Client: What kind of surface does this minibinder cover on its target, prophage Lp1 protein 31 from Lactobacillaceae? These are the sequences.

Target: MTKYIKTGTTEFEQFDGSDEMIGKYDIDPEQIGEGMPMYQLETLKGTIQIFIGDWIATGVEGEHWPVKDEIFQKTYKKLPVIPYSVAKYIEEVKRGETDLDQGEINIYGAIYGALDWDQASCKESDWIQAHSDEFARAWLDGYEVAEVEE

Starting binder: SSFGMSSERMKRVLEVMLRVHEIEGDVDEMARFLKKWIRRRGLSPEEIREEMLEIAVEQDNEEWREAAEEIYVRLLQ

A model of the two together, with the target as the first chain:
Amino acid sequence: MTKYIKTGTTEFEQFDGSDEMIGKYDIDPEQIGEGMPMYQLETLKGTIQIFIGDWIATGVEGEHWPVKDEIFQKTYKKLPVIPYSVAKYIEEVKRGETDLDQGEINIYGAIYGALDWDQASCKESDWIQAHSDEFARAWLDGYEVAEVEE
Amino acid sequence: SSFGMSSERMKRVLEVMLRVHEIEGDVDEMARFLKKWIRRRGLSPEEIREEMLEIAVEQDNEEWREAAEEIYVRLLQ
């Protein structure tokens, strides 16, 4: 049996029952009886009940589906949060905008460029050396940019 | 070069590459790159092996020791 890995990323937001999220995801807070509303989320397979604490996934086509918190915790990892300057370096290397050769546009070439070939400033080089696991994940999986530059 | 790369700089670069290797796991890509690095800096496959093994011992990391030996075989090709 051949295993495959999905490309791209999935966006998640934990449903809190707020009017903001109800509006954002066009959730129907259908009231049945006297208890808490039965929140309904539209998915590709029809309308599915969603509970406070569930996660709303958003796919590459803008589609939504619910994921229980227990399943979410076992299945997904948050993207690394990196400084803007490191993000810029990653994109410059990937776009071929450095002195690295074509065969060096890979994670090992990016490390070399930052640490030994002056393709990054001391700030980026120091960060990459100190956060090498996060740098690797950012290169391979994608990233979010930190709100405050480090 | 008139002066080879310091052992400290070589260690920093190789340690970061070994950490990434645990995530990526592509021995052939790493070896292909290291061949270019050896040529540019006047290093030797033996220097790379020795330094990677020292790092693996210091970090008590058997996977890195195994990677160092596998990389060395590739560097000699």
């Amino acid at each position: 049996m051949t295993k495959y890995i999905k490309t791209g990323t999935t966006e998640f937001e934990q449903f809190d029952g707020s009017d903001e999220m109800i509006g954002k995801y066009d959730i129907d807070p259908e009231q049945i009886g006297e208890g808490m509303p039965m929140y309904q989320l539209e998915t590709l397979k029809g309308t599915i009940q969603i509970f406070i604490g569930d996660w709303i996934a958003t796919g590459v086509e803008g589609e939504h589906w619910p994921v229980k918190d227990e399943i979410f915790q076992k299945t997904y990892k948050k993207l690394p949060v990196i400084p803007y300057s490191v993000a810029k370096y990653i994109e410059e290397v990937k776009r071929g905008e450095t002195d690295l050769d074509q065969g060096e546009i890979n994670i090992y070439g990016a490390i070399y460029g930052a640490l030994d070939w002056d393709q990054a400033s001391c700030k980026e080089s120091d960060w990459i050396q100190a956060h090498s696991d996060e740098f690797a994940r950012a290169w391979l999986d994608g990233y979010e940019v930190a709100e405050v530059e480090e | 070069s008139s002066f080879g790369m310091s052992s400290e700089r070589m260690k920093r670069v190789l340690e970061v590459m070994l950490r990434v290797h645990e995530i990526e796991g592509d021995v052939d890509e790493m070896a292909r790159f290291l061949k270019k690095w050896i040529r540019r800096r006047g290093l030797s496959p033996e220097e790379i092996r020795e330094e990677m093994l020292e790092i693996a011992v210091e970090q008590d990391n058997e996977e890195w020791r195994e990677a160092a030996e596998e990389i060395y075989v590739r560097l000699l090709q």

Consultant: It covers a mostly helical patch, hydrophobic in the middle and rimmed with acidic residues. The binder has 77 residues, so any residue numbered above 100 is the target's. Binder helix 1 lays V13, V16, M17 and V20 across I107, Y108, I111 and L115, while I23 meets D133. Helix 2 sets E29, M30, F33 and W37 along Y108 and Y112, and R40 and R41 reach the rim at D101, E104 and D116.

All structures and outcomes here are computed, with each verdict coming from a model's assessment of the interface and none from an experiment.

Client: What happens with R9Y, H21L and M30Y?

Consultant: This variant is about as likely to bind as the starting design, by the model. In helix 1, Y9 gives up arginine's salt bridge to D116 but lies against L115 and hydrogen-bonds to its backbone, possibly an even trade. L21 only grazes Y108, as histidine does, and Y30 keeps methionine's contact with that ring. The starting design remains the current lead.

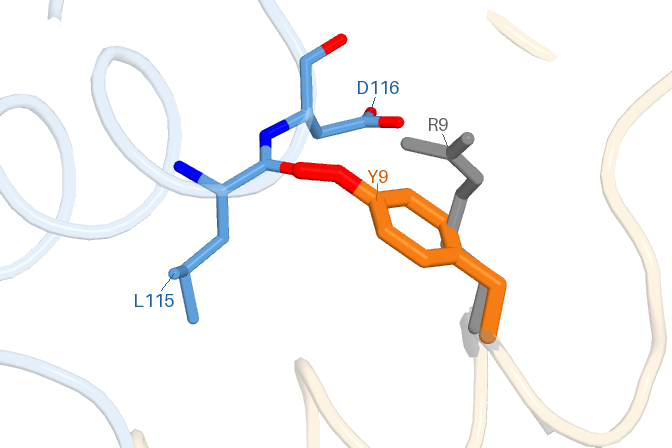
R9Y near the target's L115 and D116, with the old side chain in gray, the new one in orange and target residues in blue. In every panel, a dashed line is a polar contact in that particular model; the text goes by what most predictions agree on, which may be fewer bonds.

Client: And R19A, E29I and R41Y?

Consultant: They are computed to be neutral, and the lead stays. Position 19 in helix 1 hardly reaches the target with either side chain, and I29 rests on N106 and Y108 as glutamate does. Y41 replaces a salt bridge to D116 with hydrogen bonds to Y112 and D116, which suggests that this charge pair is dispensable.

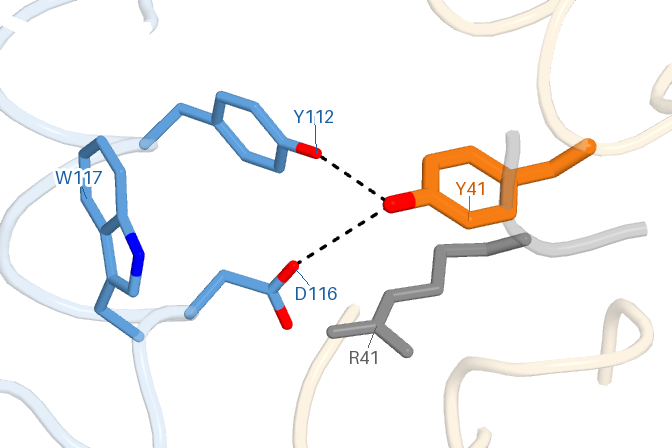
R41Y with the target's Y112, D116 and W117.

Client: How does R19Y with V20L and M30F fare?

Consultant: Expect a weaker binder, so none is kept. The model cannot place this variant reliably, leaving no new contacts to interpret. In the lead, V20 sits among I107, I111 and A136, where a longer leucine might crowd the fit, but either new aromatic ring could also be responsible.

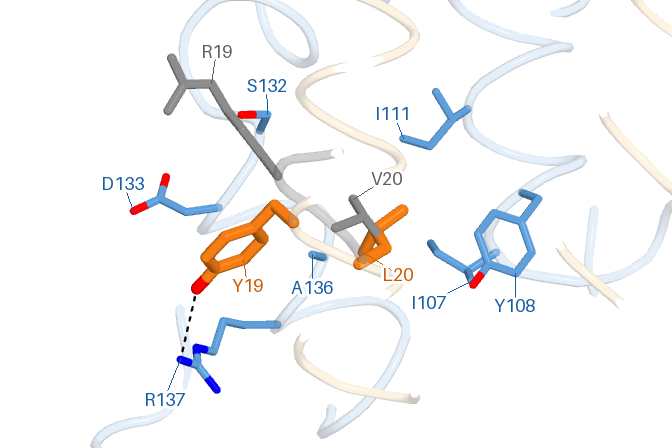
V20L and R19Y with the target's I107, Y108, I111, S132, D133, A136 and R137.

Client: What about D26E alone?

Consultant: It is expected neither to help nor to hurt, and is left out. This residue lies in the loop between helices 1 and 2 and just brushes Y108. Glutamate keeps the charge, and its extra length finds no new partner.

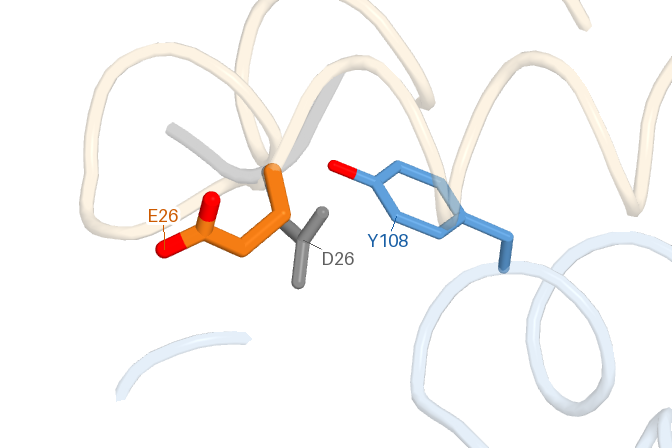
D26E beside the target's Y108.

Client: Suppose helix 1 takes R9N, V16A and R19K.

Consultant: Predicted binding is essentially unchanged, as is the lead. N9 hydrogen-bonds to D116 in place of the salt bridge, and K19 stays peripheral. The smaller A16 still touches I111 but no longer reaches L115 or Q129. New contacts from V20 to Y108 and E29 to N106 may compensate.

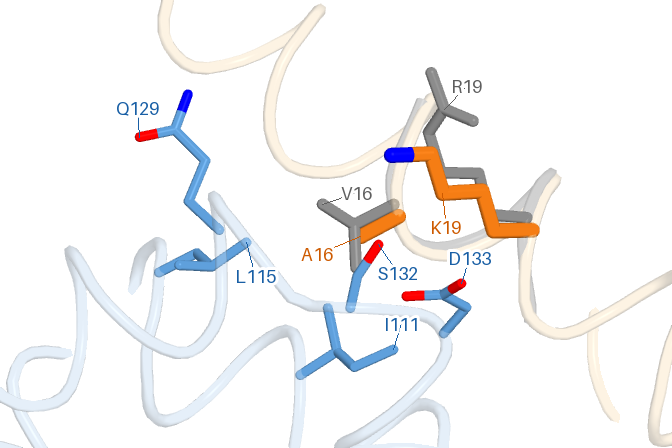
V16A and R19K with the target's I111, L115, Q129, S132 and D133.

Client: What does R41Q do by itself?

Consultant: It is computed to be favorable, and this variant becomes the current lead. R41 in helix 2 forms a salt bridge and a hydrogen bond with D116 and leans on W117, whereas Q41 merely skims Y112. M17 gains contact with Y112, but W37 loses its hydrogen bond to D116 and R40 its salt bridge to D101. The contacts don't explain the gain, though they show that a drawn salt bridge is no guarantee of benefit.

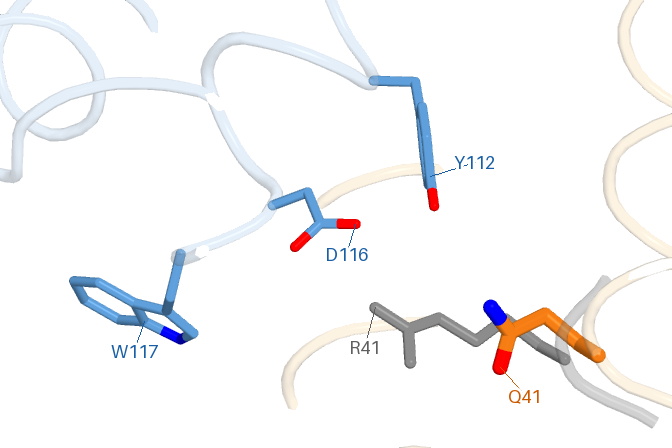
R41Q with the target's Y112, D116 and W117.

Client: From there, what of R12L, V13L and F33Y?

Consultant: The variant is far less likely to bind, by the model, and is dropped. No dependable binding arrangement emerges. In the lead, R12 hydrogen-bonds to Q129, V13 touches L115, and F33 lies over Y108, G109 and Y112. Leucine cannot make that hydrogen bond, and tyrosine's hydroxyl may lack room near G109, but the causes cannot be separated.

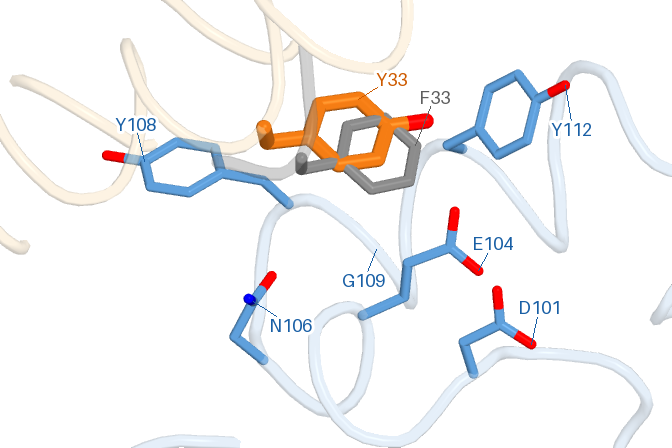
F33Y with the target's D101, E104, N106, Y108, G109 and Y112.

Client: How about M17K, R19L and R40T?

Consultant: These are expected to hurt badly, so the lead holds. M17 lies against Y108, I111 and Y112, while K17 pairs with D116 in a shifted pose. L19 settles against S132 and D133, and T40 meets W117 instead of hydrogen-bonding to Y112. V20 loses A136 and E24 loses L140. A charge facing the hydrophobic center plausibly drives the rearrangement.

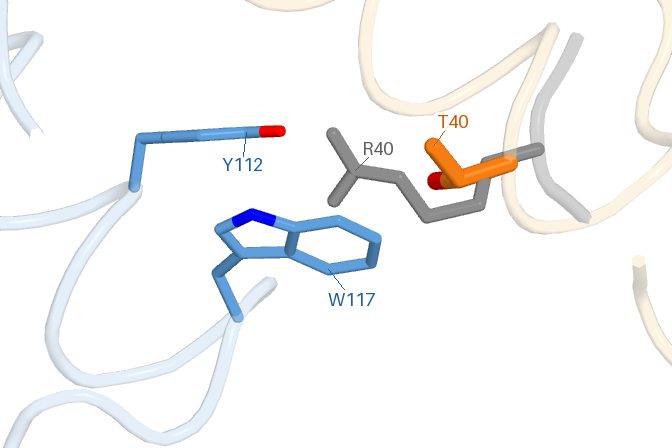
R40T with the target's Y112 and W117, the old binder overlaid on the new pose.

Client: And I23Q, R32Y and K36Y?

Consultant: Together they are computed to be unfavorable and are not adopted. In helix 1, Q23 hydrogen-bonds to D133 but loses isoleucine's contact with R137. In helix 2, Y32 reaches G103 where arginine has no steady partner, and Y36 exchanges lysine's salt bridge to D101 for a hydrogen bond. R40 also lets go of Y112. The additions apparently fail to repay the losses.

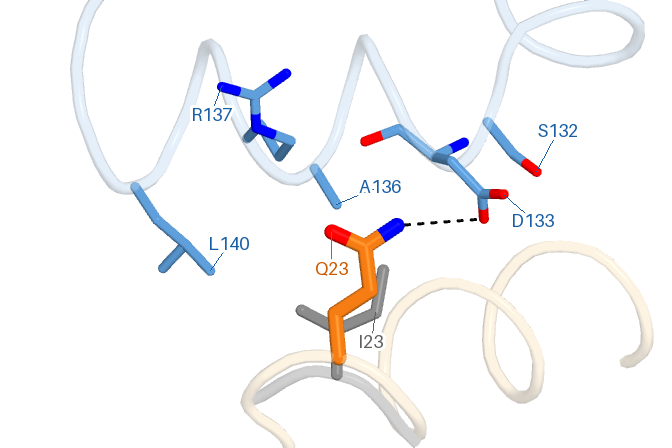
I23Q with the target's S132, D133, A136, R137 and L140.

Client: What comes of M5V, E24A and E66A?

Consultant: This is expected to be a much stronger binder, and it takes over as the current lead, with Q41 retained. Positions 5 and 66 have no steady target contact before or after. E24 in helix 1 presses against L140, whereas A24 sits lightly near I107, Y108 and L140. I23 gains A136, R32 gains G103, and E29 makes a backbone hydrogen bond to N106, although R40 loses its bond to Y112. Removing a carboxylate from hydrophobic surroundings may let the helices settle, but the distant mutations could contribute too.

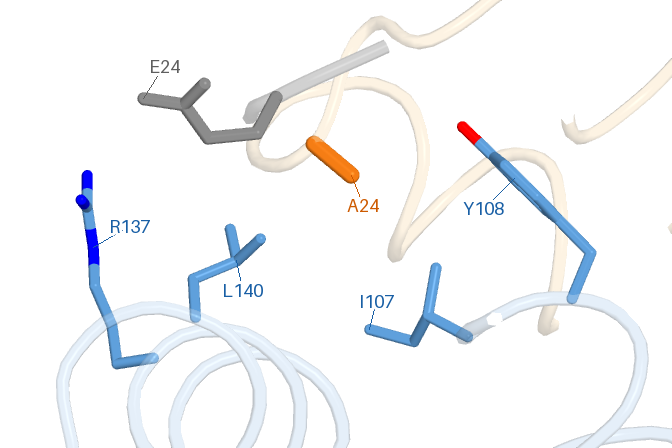
E24A with the target's I107, Y108, R137 and L140.

Client: On that background, how do R9Y, G25I and M30W do?

Consultant: They make binding less likely, by the model, and are discarded. Y9 trades a salt bridge, here with D118, for contact with L115, D116 and W117. In the loop, I25 remains marginal to Y108, while W30 still touches it. H21 loses its packing against that ring, M17 loses Y112, and E29 loses its bond to N106. Since R9Y appears in an earlier neutral variant, I suspect added bulk around Y108 or lost glycine flexibility.

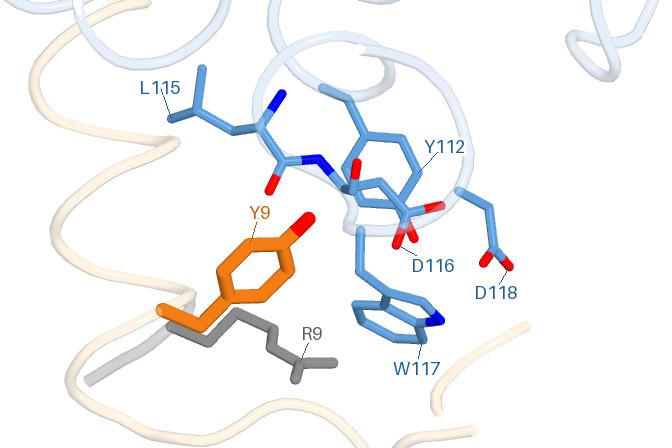
R9Y with the target's Y112, L115, D116, W117 and D118.

Client: What about just M30L?

Consultant: It is expected to hurt, so M30 stays. Leucine still contacts Y108, but the backbone hydrogen bonds from D26 to Y108 and E29 to N106 disappear, along with R32's contact with G103. Its branched shape may seat the loop and helix 2 differently, even though it is hydrophobic like methionine.

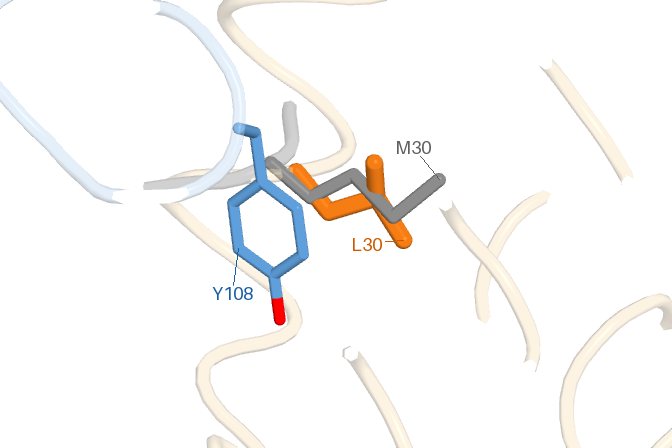
M30L against the target's Y108.

Client: And V13I?

Consultant: The model finds binding just about as likely, and V13 remains. Isoleucine keeps valine's contacts with Y112 and L115 and extends to D116. There seems to be room for another carbon but little reward for it.

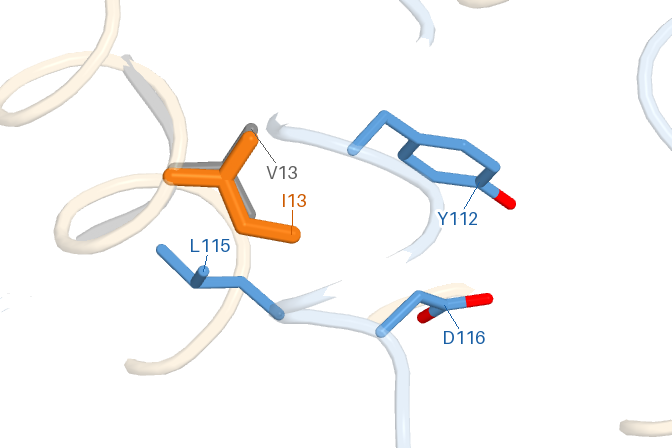
V13I with the target's Y112, L115 and D116.

Client: What is the effect of R19E, E29L and R40Q?

Consultant: The set is computed to be neutral, leaving the lead in place. E19 gains a hydrogen bond to S132. L29 still lies against N106 and Y108 without the backbone hydrogen bond, and Q40 gives up the salt bridge to E104. These edge positions appear tolerant, though gains and losses may be cancelling.

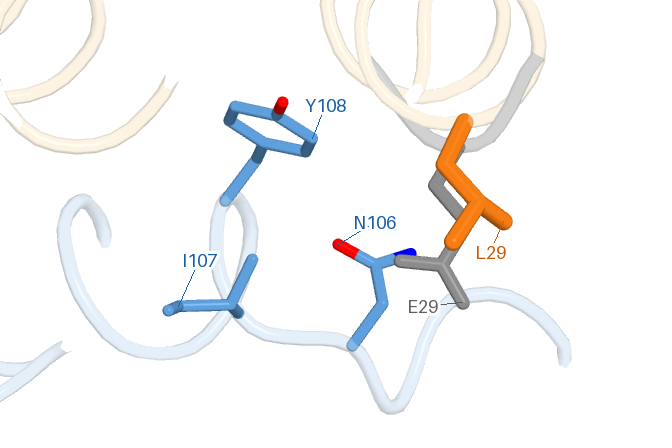
E29L with the target's N106, I107 and Y108.

Client: How do R19T, I23L and E29R turn out?

Consultant: A much weaker binder is expected, and the lead is unchanged. I23 spans D133, A136 and R137, but L23 retains only A136. T19 moves against S132 and D133, R29 loses the backbone bond to N106, and R40 switches from E104 to Y112. Because positions 19 and 29 accept other substitutions, the reduced coverage at 23 is a reasonable suspect.

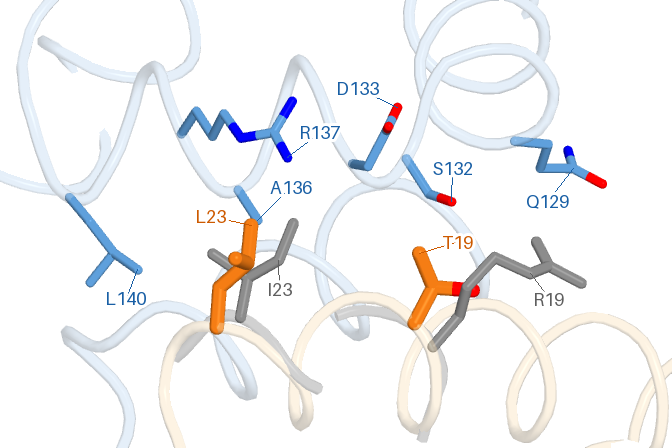
I23L and R19T with the target's Q129, S132, D133, A136, R137 and L140.

Client: What about R12L, E29W and R40T?

Consultant: The computed effect is unfavorable, so they are set aside. L12 rests on Q129, which arginine only skims in this lead. W29 extends to G103 but forfeits the backbone bond to N106, and R32 loses G103. T40 has no steady partner in place of the E104 salt bridge. The neutral variant with L29 and Q40 has similar losses, so those alone don't explain the decline.

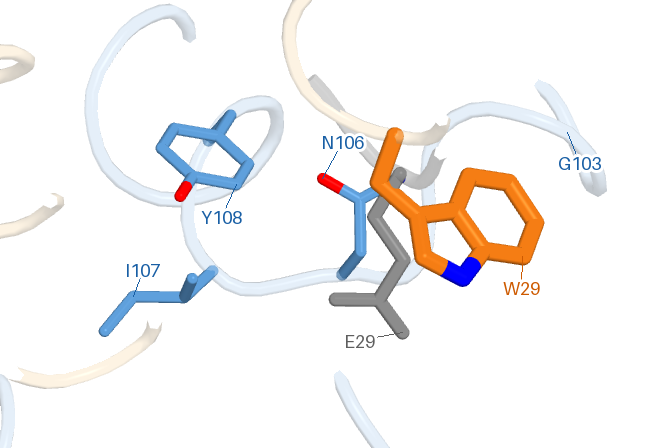
E29W with the target's G103, N106, I107 and Y108.

Client: And V20M, H21W and F33I?

Consultant: By the model, this variant is less likely to bind, and it is not kept. M20 preserves valine's contacts and reaches on to F135, while I33 touches the same residues as phenylalanine. W21 stays against Y108 but loses histidine's hydrogen bond to it, and the backbone bonds at D26 and E29 go too. Extra bulk on helix 1 may disturb the fit around Y108.

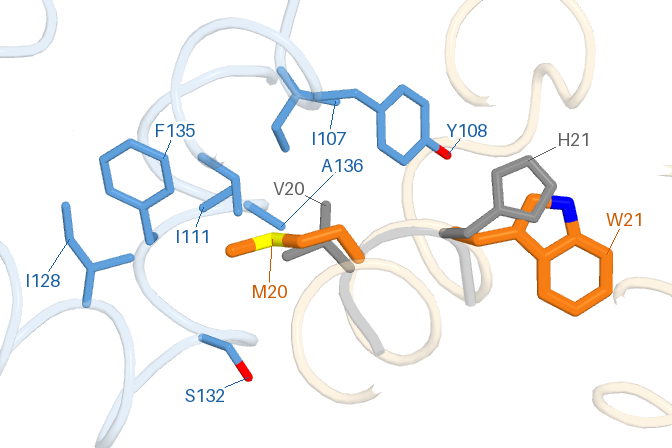
V20M and H21W with the target's I107, Y108, I111, I128, S132, F135 and A136.

Client: What happens with M17Y, I23L and E29L?

Consultant: They are expected to hurt severely, and the lead stands. Y17 keeps Y108 and I111 but loses Y112, and L29 lacks the backbone bond to N106. L23 again holds only A136, giving up D133 and R137. Both variants containing I23L fall sharply, which strengthens the case for isoleucine's shape, although this mutation never appears alone.

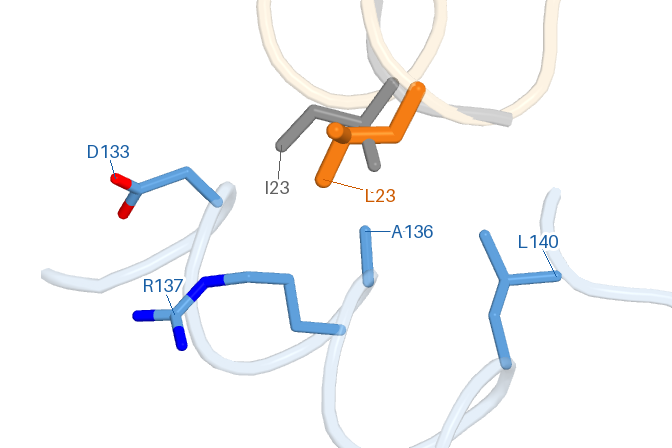
I23L with the target's D133, A136, R137 and L140.

Client: How about M17S, F33V and W37M?

Consultant: This variant is expected to be a stronger binder and becomes the current lead. S17 only grazes Y108 and I111, giving up methionine's packing. In helix 2, V33 still meets E104, Y108, G109 and Y112, and M37 keeps Y112. A24 now rests against Y108, G25 makes a backbone hydrogen bond to it, and R9 lies against D116, though E29 loses its bond to N106. Smaller side chains may let the binder nestle around the target's tyrosines, but no single mutation can take the credit.

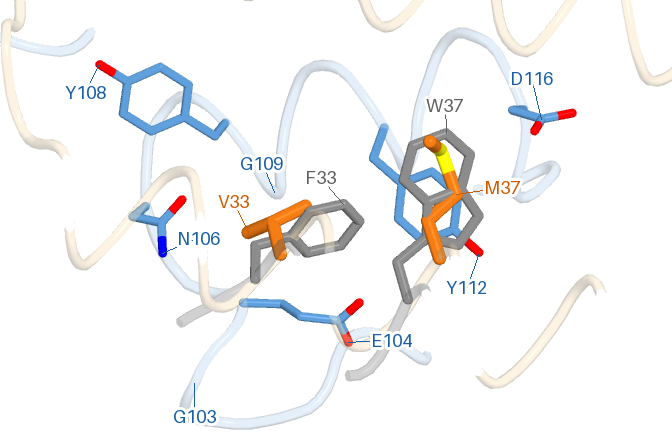
F33V and W37M with the target's G103, E104, N106, Y108, G109, Y112 and D116.

Client: Which design comes out best overall?

Consultant: That last one, carrying M5V, M17S, E24A, F33V, W37M, R41Q and E66A. It is far more likely to bind than the starting design, by the model, and its interface is confidently predicted.

Final binder: SSFGVSSERMKRVLEVSLRVHEIAGDVDEMARVLKKMIRRQGLSPEEIREEMLEIAVEQDNEEWRAAAEEIYVRLLQ

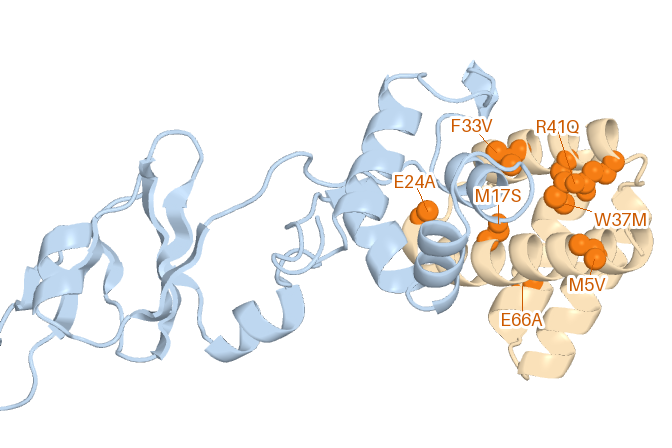
The whole final complex, with the target in pale blue, the binder in pale orange and side chains that differ from the start as orange spheres.

Client: So what does this target want from a binder?

Consultant: The predictions favor a close fit around the target's Y108 and Y112. On the binder, that means H21 and the backbone of G25 and D26 hydrogen-bonding to Y108, methionine at 30, and modest hydrophobic residues such as V33 and M37. Small residues at 17 and 24 belong to the improved designs, though only as parts of combinations.

Along helix 1, they favor compact hydrophobic side chains at 13, 16 and 20, covering I107, I111 and L115, with isoleucine at 23 spanning D133, A136 and R137. At the acidic rim, R9, K36 and R40 supply salt bridges, but positions 9 and 40 can do without their charge, and glutamine outperforms arginine at 41.

The clearest single mutation to avoid is M30L. With less certainty, because they come in groups, the predictions also disfavor leucine at 23, lysine or tyrosine at 17, longer side chains at 20, and tryptophan crowded around Y108.